Student: The target is a glyoxalase-like domain-containing protein from Mycobacteriaceae, with this sequence: MIAEIRLLTNSIEISERFWRAIYPTADAERGADRWGRQSVRITPQTGPDLLIGEAAAWNLITTVDMVVQTDAGAAQRLRDAGFEVAHDGTQAVDVNATDATVFLVAQP

The starting design is a 71-residue minibinder: QELRIRLRLPPNSRLTLRFRRPDGTFVDLTFYGDDDGEPRLEVERDGEPPETYPATAEEFNEYIDRALADQ

Backbone model:
Amino acid sequence: MIAEIRLLTNSIEISERFWRAIYPTADAERGADRWGRQSVRITPQTGPDLLIGEAAAWNLITTVDMVVQTDAGAAQRLRDAGFEVAHDGTQAVDVNATDATVFLVAQP
Amino acid sequence: QELRIRLRLPPNSRLTLRFRRPDGTFVDLTFYGDDDGEPRLEVERDGEPPETYPATAEEFNEYIDRALADQ
Repeated sequence: MIAEIRLLTNSIEISERFWRAIYPTADAERGADRWGRQSVRITPQTGPDLLIGEAAAWNLITTVDMVVQTDAGAAQRLRDAGFEVAHDGTQAVDVNATDATVFLVAQP
Repeated sequence: QELRIRLRLPPNSRLTLRFRRPDGTFVDLTFYGDDDGEPRLEVERDGEPPETYPATAEEFNEYIDRALADQ
């Protein structure tokens, strides 16, 4: 079982806002790593935790394509939170890096 | 809500997944590109030194898909 996925971001605030929009009922707990860099742990109701840490430099942020199964409201919550979402609601961009893409697959 | 993540890793990126085994111990899988851009998989078990293996991009995605599907 995957317990956690570890990601590096250039902004804890932005990444927390993004993932809380996708998982509005998830707990989010701020912390620091052993080097004093900020982190946030997002705990969805199901699936692995997201442990998001502050990158030491901008070129060390995680660049990923992610496919996330969500409820039908995720795309609009992301827009309401200030993120760009494709017109058809299936992609959110610029989430953790300038070239990160998150593909949203709504579950019935 | 079910979370399914399929990750794609460019050569200069590093991603760690932590698996919890049935006996309560952990295995960390780290996917990265080495200095030459070749994909690698590092496996670290509790109490053991990490081991590094070559891996193809297809193997990265397959490991991730399997691991997430078992949630």

Where does it sit?

Tutor: Its first strand lies along target Val64 to Gln69, and its second along target Met1 to Arg6, with its helix near target Ile2. All structures here are computed, and each change in binding reflects how a prediction model scores that variant's interface, with nothing measured. Each candidate is built on the best design so far, the parent sequence.

Student: What comes of Thr16Glu with Ala67Phe?

Tutor: Binder Thr16 pairs backbones with target Arg6, and helix residue Ala67 rests on target Ile2. The candidate scores below the parent sequence. It has no reliable pose, so contacts cannot explain why.

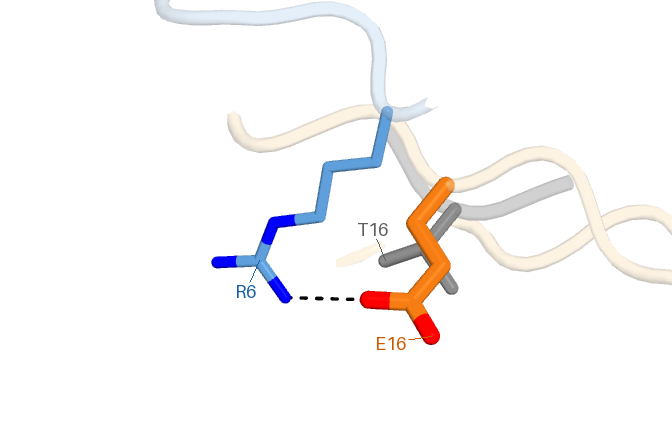
Thr16Glu beside target Arg6, with the old side chain gray, the new one orange and target residues blue. In every panel, a dashed line is a polar contact in that particular model; some don't hold up in repeat predictions, and the text doesn't count them.

Student: And Leu17Gly with Leu68Ala?

Tutor: These leucines touch target Ile5 and Ile2, respectively. The pair is predicted to destabilize the complex. Placement is uncertain, but both replacements remove hydrophobic bulk, and glycine may also loosen the second strand.

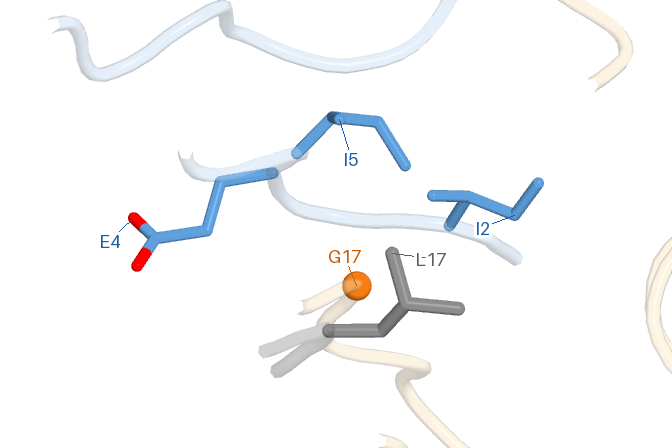
Leu17Gly near target Ile2, Glu4 and Ile5.

Student: How about Arg6Asn with Arg20Trp?

Tutor: Binder Arg6 lies against target Val67, while Arg20 pairs with the backbone of target Met1 and touches target Ala3. This candidate is inferior by the score, with no dependable pose to suggest a cause.

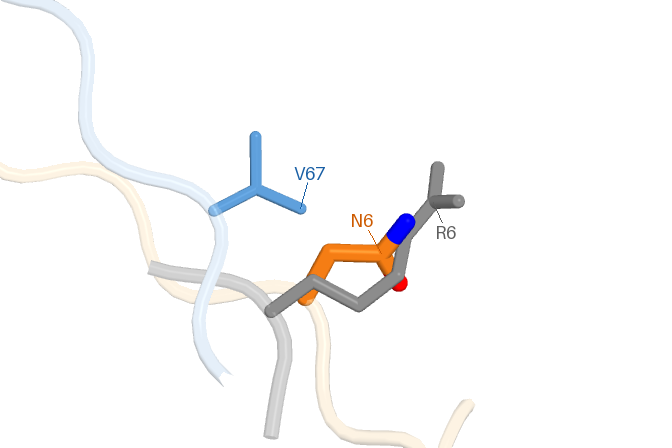
Arg6Asn beside target Val67.

Student: What about Arg4Val with Arg18Trp?

Tutor: Binder Arg4 touches target Gln69, and Arg18 pairs backbones with target Ala3 and Glu4. The result scores below the parent sequence. Its position is unresolved, and neither replacement can be singled out.

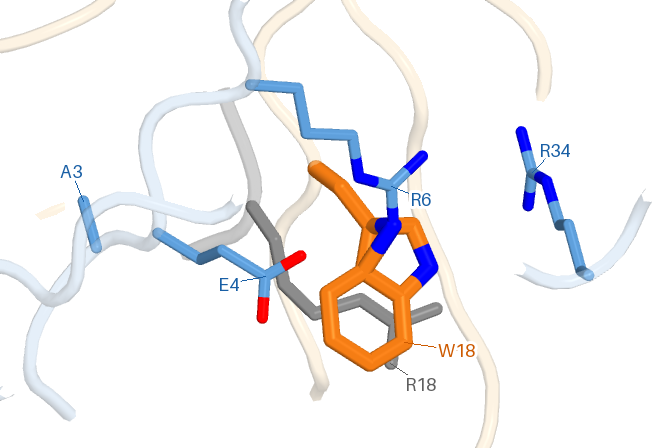
Arg18Trp among target Ala3, Glu4, Arg6 and Arg34.

Student: What does Ser13Ala do?

Tutor: This loop serine grazes target Thr62 and Thr63. The score is essentially unchanged, so serine stays. Alanine makes no lasting contact, while binder Leu3 gains one with target Ile5. The hydroxyl seems to contribute little in this parent sequence.

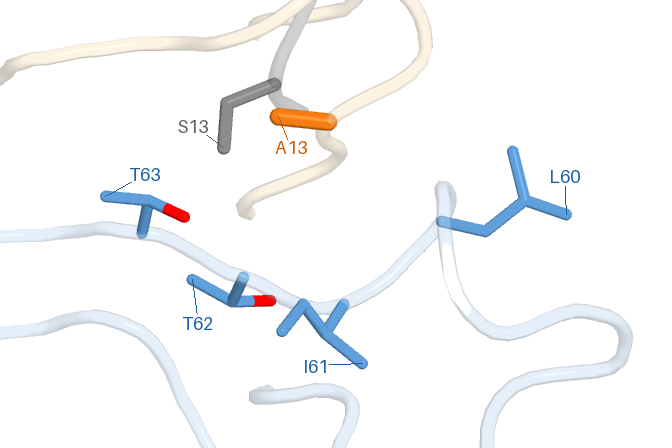
Ser13Ala beside target Leu60 through Thr63.

Student: And Tyr53Val with Gln71Asn?

Tutor: Binder Tyr53, in the fifth strand, has no steady target partner, and terminal Gln71 brushes target Met1, Ile2, Gly47 and Pro48. The pair is predicted to destabilize the complex. No trustworthy pose emerges; losing the aromatic ring might disturb the binder's own fold.

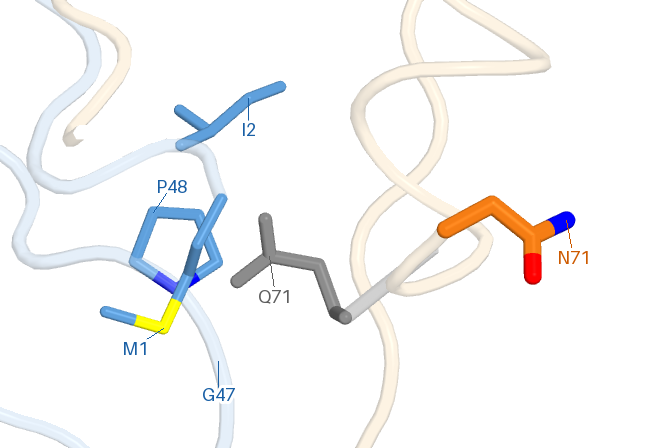
Gln71Asn, overlaid on the earlier pose, near target Met1, Ile2, Gly47 and Pro48.

Student: What happens with Arg20Trp alone?

Tutor: The arginine meets target Met1 and Ala3 from the second strand. Replacing it scores below the parent sequence, so this change is unfavorable even by itself. The pose is uncertain, though a rigid ring may fit less readily than a flexible chain.

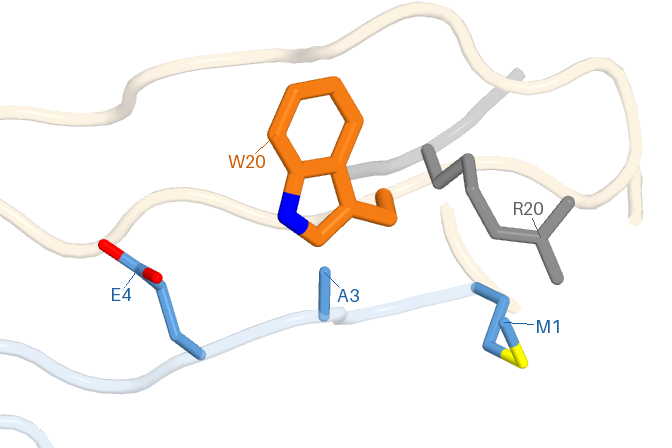
Arg20Trp, overlaid on the earlier pose, near target Met1, Ala3 and Glu4.

Student: How does Arg4Glu with Gln71Asn fare?

Tutor: Binder Arg4 leans on target Gln69, and Gln71 skims the target's N-terminus. The candidate scores about level and is not kept. It cannot be placed reliably, so the tie says little about either contact.

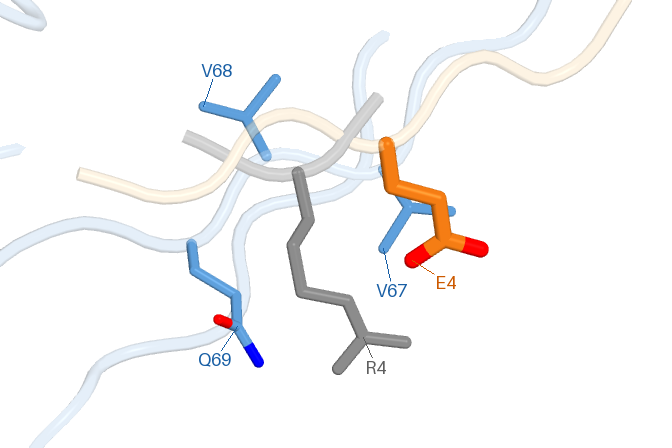
Arg4Glu, overlaid on the earlier pose, beside target Val67, Val68 and Gln69.

Student: And Arg8Val?

Tutor: Binder Arg8, just past the first strand, lies against target Asp65 and pairs with its backbone. Valine is inferior by the score. There is no clear pose, but a long, positive side chain plausibly suits that acidic neighbor better.

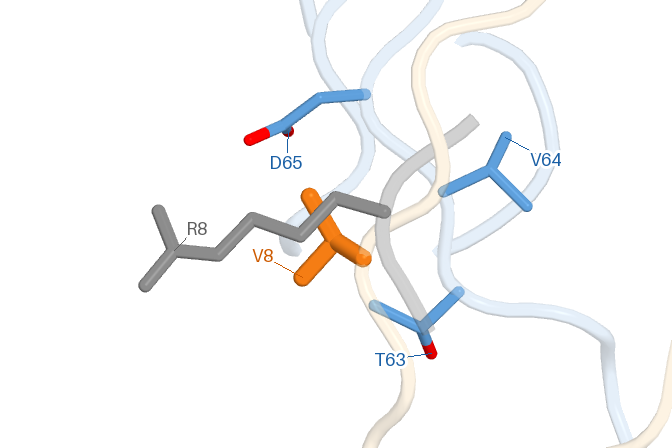
Arg8Val, overlaid on the earlier pose, beside target Thr63, Val64 and Asp65.

Student: What of Ser13Lys with Leu68Lys?

Tutor: Binder Ser13 lightly touches target Thr62 and Thr63, and Leu68 covers target Ile2. The lysines are predicted to destabilize the complex. Charge beside a hydrophobic isoleucine could be costly, though the geometry is unresolved.

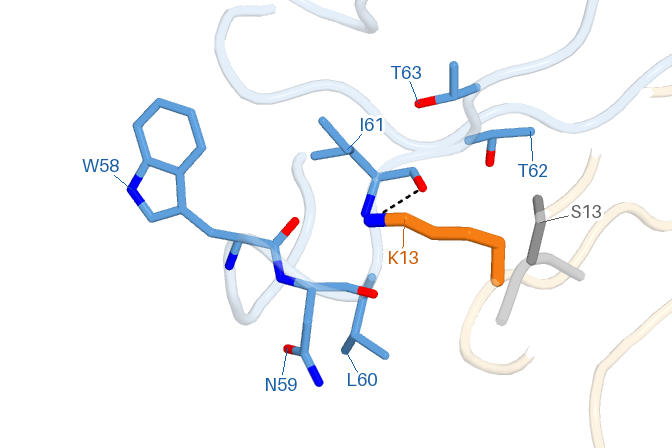
Ser13Lys beside target Trp58 through Thr63.

Student: And Thr16Tyr with Phe19Tyr?

Tutor: In the second strand, Thr16 pairs with target Arg6, and Phe19 rests on target Met1 and Ile2. The score hardly moves, and the parent sequence stays. Both tyrosines preserve those contacts, and Tyr19 adds a hydrogen bond to the backbone of target Met1, so there appears to be room for them.

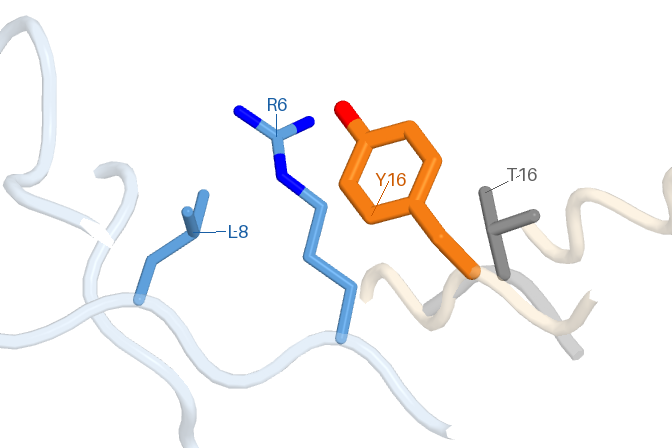
Thr16Tyr beside target Arg6 and Leu8.

Student: What follows from Arg6Gln with Leu15Pro?

Tutor: Binder Arg6 touches target Val67, and Leu15 grazes target Ile5, Arg6 and Leu7. The candidate scores below the parent sequence and has no convincing pose. Proline lacks a backbone amide hydrogen and may disrupt the second strand, but its effect is not isolated.

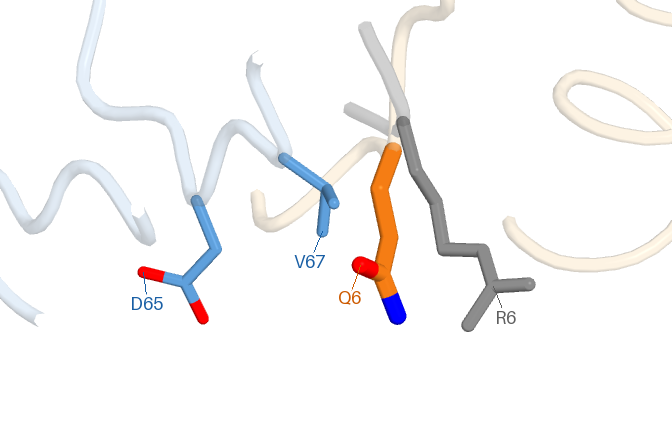
Arg6Gln, overlaid on the earlier pose, beside target Asp65 and Val67.

Student: What about Pro11Gly?

Tutor: This proline sits in the loop between the first two strands, without a steady target contact. The replacement is predicted to stabilize the complex greatly and enters the parent sequence. Glycine has no steady partner either, but binder Arg8 gains backbone pairing with target Thr63 and binder Arg14 reaches target Leu8, while binder Leu7 leaves target Val64. A freer loop probably lets its neighbors settle against the target.

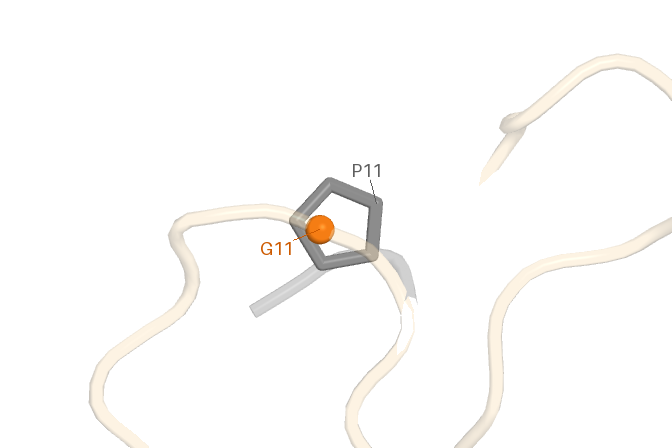
Pro11Gly, with the old binder overlaid on the new pose and no target residue near enough to draw.

Student: And Glu2Pro with Leu9Asp?

Tutor: Binder Glu2 touches target Gln69 and hydrogen-bonds to it through its own backbone; loop residue Leu9 has no regular partner. The pair scores above the parent sequence, and both are carried forward. Pro2 still touches target Gln69, and Asp9 brushes target Thr63. Binder Ile5 and Leu7 pick up target Met66 and Val64, and Ser13 bonds to the backbone of target Ile61, although Asn12 loses target Leu60. Proline may steady the strand's entrance, or aspartate may suit the loop better than leucine.

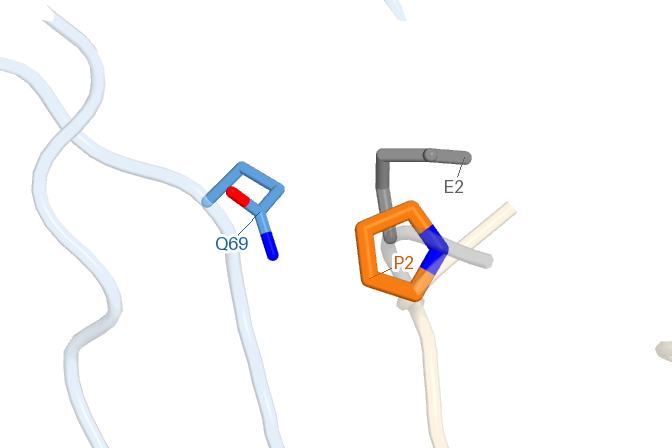
Glu2Pro beside target Gln69.

Student: How does Arg6Lys with Asp28Trp do?

Tutor: Binder Arg6 now pairs backbones with target Asp65, and Asp28, in the third strand, forms a salt bridge with target Arg6. The candidate is far inferior by the score. Lys6 keeps the pairing, but Trp28 gives up the bridge and lies against target Arg34. New bridges from binder Arg18 and Glu44 to target Glu4 and Arg34 do not compensate. The lost charge pair is a likely cause, though lysine may contribute.

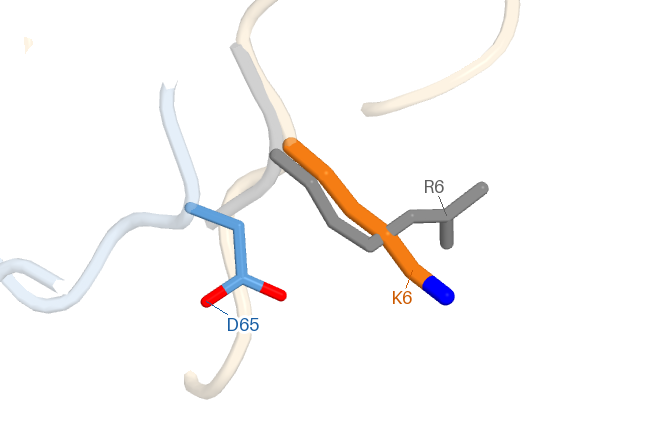
Arg6Lys beside target Asp65.

Student: And Leu7Ile with Leu15Val?

Tutor: Binder Leu7 contacts target Val64, and Leu15 contacts target Thr62. These replacements are predicted to destabilize the complex. Both new side chains meet target Val64, while binder Arg8 loses its hydrogen bonds to target Thr63 and Val64 and its salt bridge with target Asp99. Branching close to the backbone may nudge that arginine out of place.

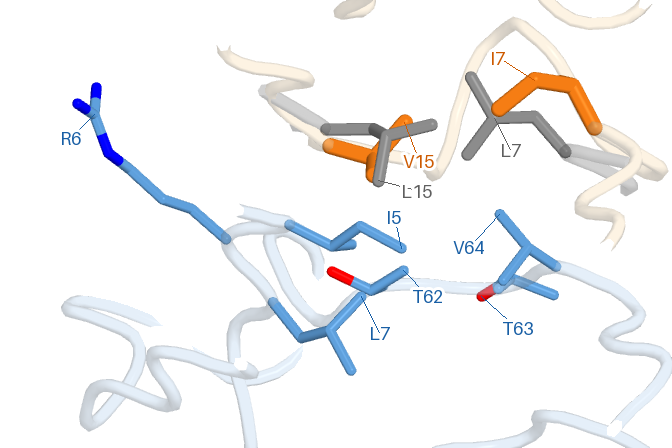
Leu15Val and Leu7Ile among target Ile5 through Leu7 and Thr62 through Val64.

Student: What comes of Arg4Glu with Pro10Ala?

Tutor: Binder Arg4 now rests on target Val67 and pairs with its backbone; loop residue Pro10 has no lasting contact. The candidate is superior by the score and becomes the parent sequence. Glu4 keeps only the backbone pairing, and Ala10 remains unengaged. Binder Pro2 gains target Thr46 and Gly47, plus backbone pairing with target Gln69, while some contacts lapse, including binder Leu7 with target Val64. Since Arg4Glu earlier came in a tied candidate, removing the proline may be what helps, but that comparison involved a different parent sequence and companion replacement.

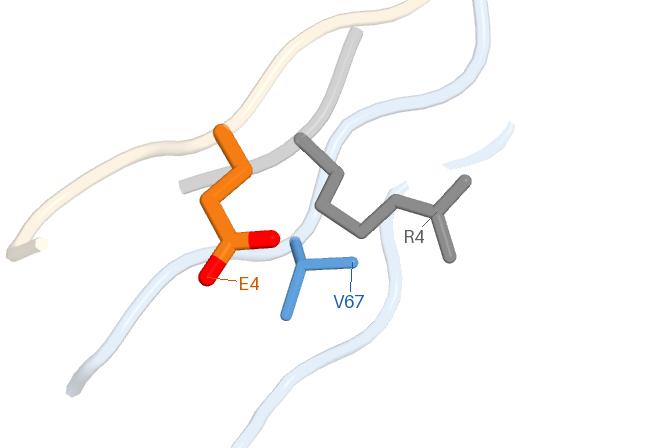
Arg4Glu beside target Val67.

Student: What about Gln1Ser with Leu17Val?

Tutor: Binder Gln1 skims target Gln69, and Leu17 sits on target Ile5. The score is about the same, so neither is kept. Ser1 behaves like the glutamine, Val17 switches to target Ile2, and binder Phe26 gains target Ala3. One hydrophobic contact seems to substitute for another.

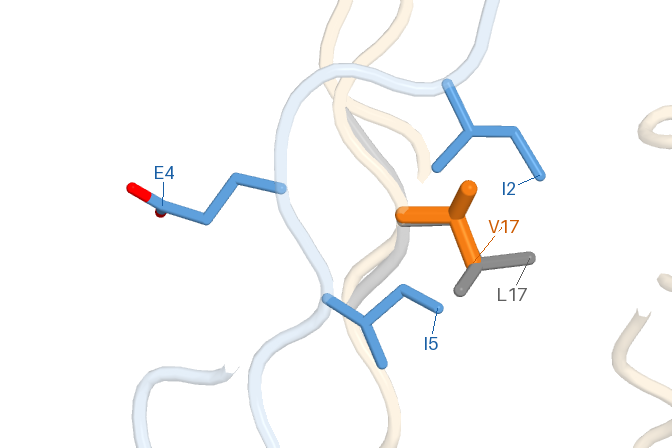
Leu17Val near target Ile2, Glu4 and Ile5.

Student: And Arg18Ile?

Tutor: Binder Arg18 pairs backbones with target Ala3 and Glu4 and lies across that glutamate, close to the like charge of target Arg6. Isoleucine scores far below the parent sequence. It touches target Arg6 and stays paired with target Glu4, but not Ala3. The pose shifts: binder Leu3 loses target Ile5 and Val68, and Arg8 loses its pairing with target Thr63. Despite the nearby positive charge, arginine apparently helps keep the binder aligned.

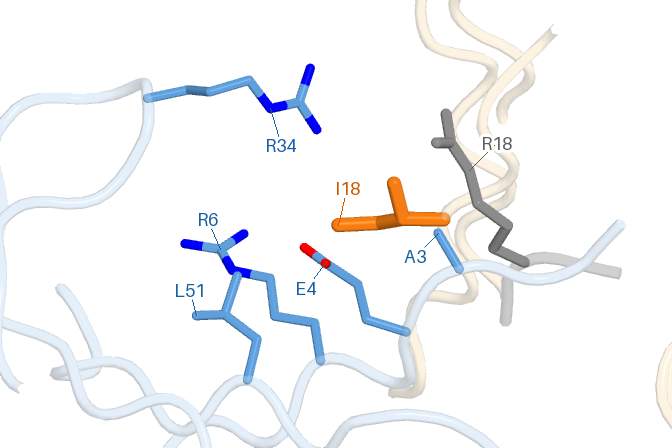
Arg18Ile among target Ala3, Glu4, Arg6, Arg34 and Leu51.

Student: Which design stands best overall?

Tutor: The one carrying Glu2Pro, Arg4Glu, Leu9Asp, Pro10Ala and Pro11Gly, which scores far above the start and has a confidently predicted interface: QPLEIRLRDAGNSRLTLRFRRPDGTFVDLTFYGDDDGEPRLEVERDGEPPETYPATAEEFNEYIDRALADQ

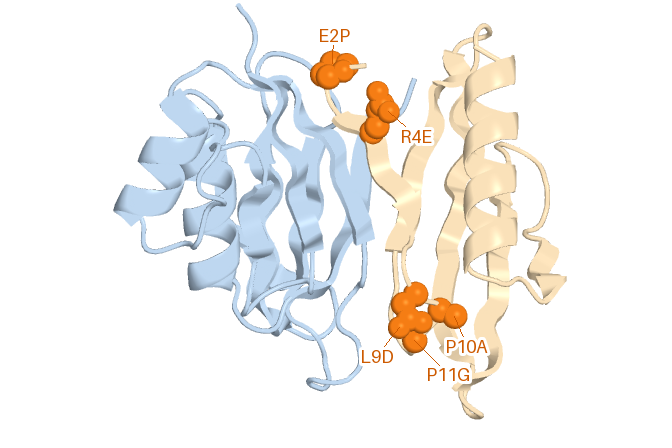
The whole final complex, with the target pale blue, the binder pale orange and side chains that differ from the start as orange spheres.

Student: What does this target want from a binder?

Tutor: The predictions favor backbone pairing along both target segments: binder Pro2, Glu4, Arg6 and Arg8 with target Gln69, Val67, Asp65 and Thr63, and binder Thr16, Arg18 and Arg20 with the stretch from target Arg6 back to Met1. Hydrophobic side chains at binder positions 3, 5, 15, 17 and 19 cover target Ile2, Ile5, Val64, Met66 and Val68.

They also favor arginine at binder position 8, bridging target Asp65 and Asp99, arginines at 18 and 20, and probably aspartate at 28, facing target Arg6. The connecting loop scores best with glycine at 11 and, less certainly, alanine at 10, although neither holds a target contact.

The clearest things to avoid are valine at binder position 8, isoleucine at 18 and tryptophan at 20. Paired replacements also caution against tryptophan at 28, beta-branched residues at 7 and 15 together, proline or glycine in the second strand, and giving up Leu68.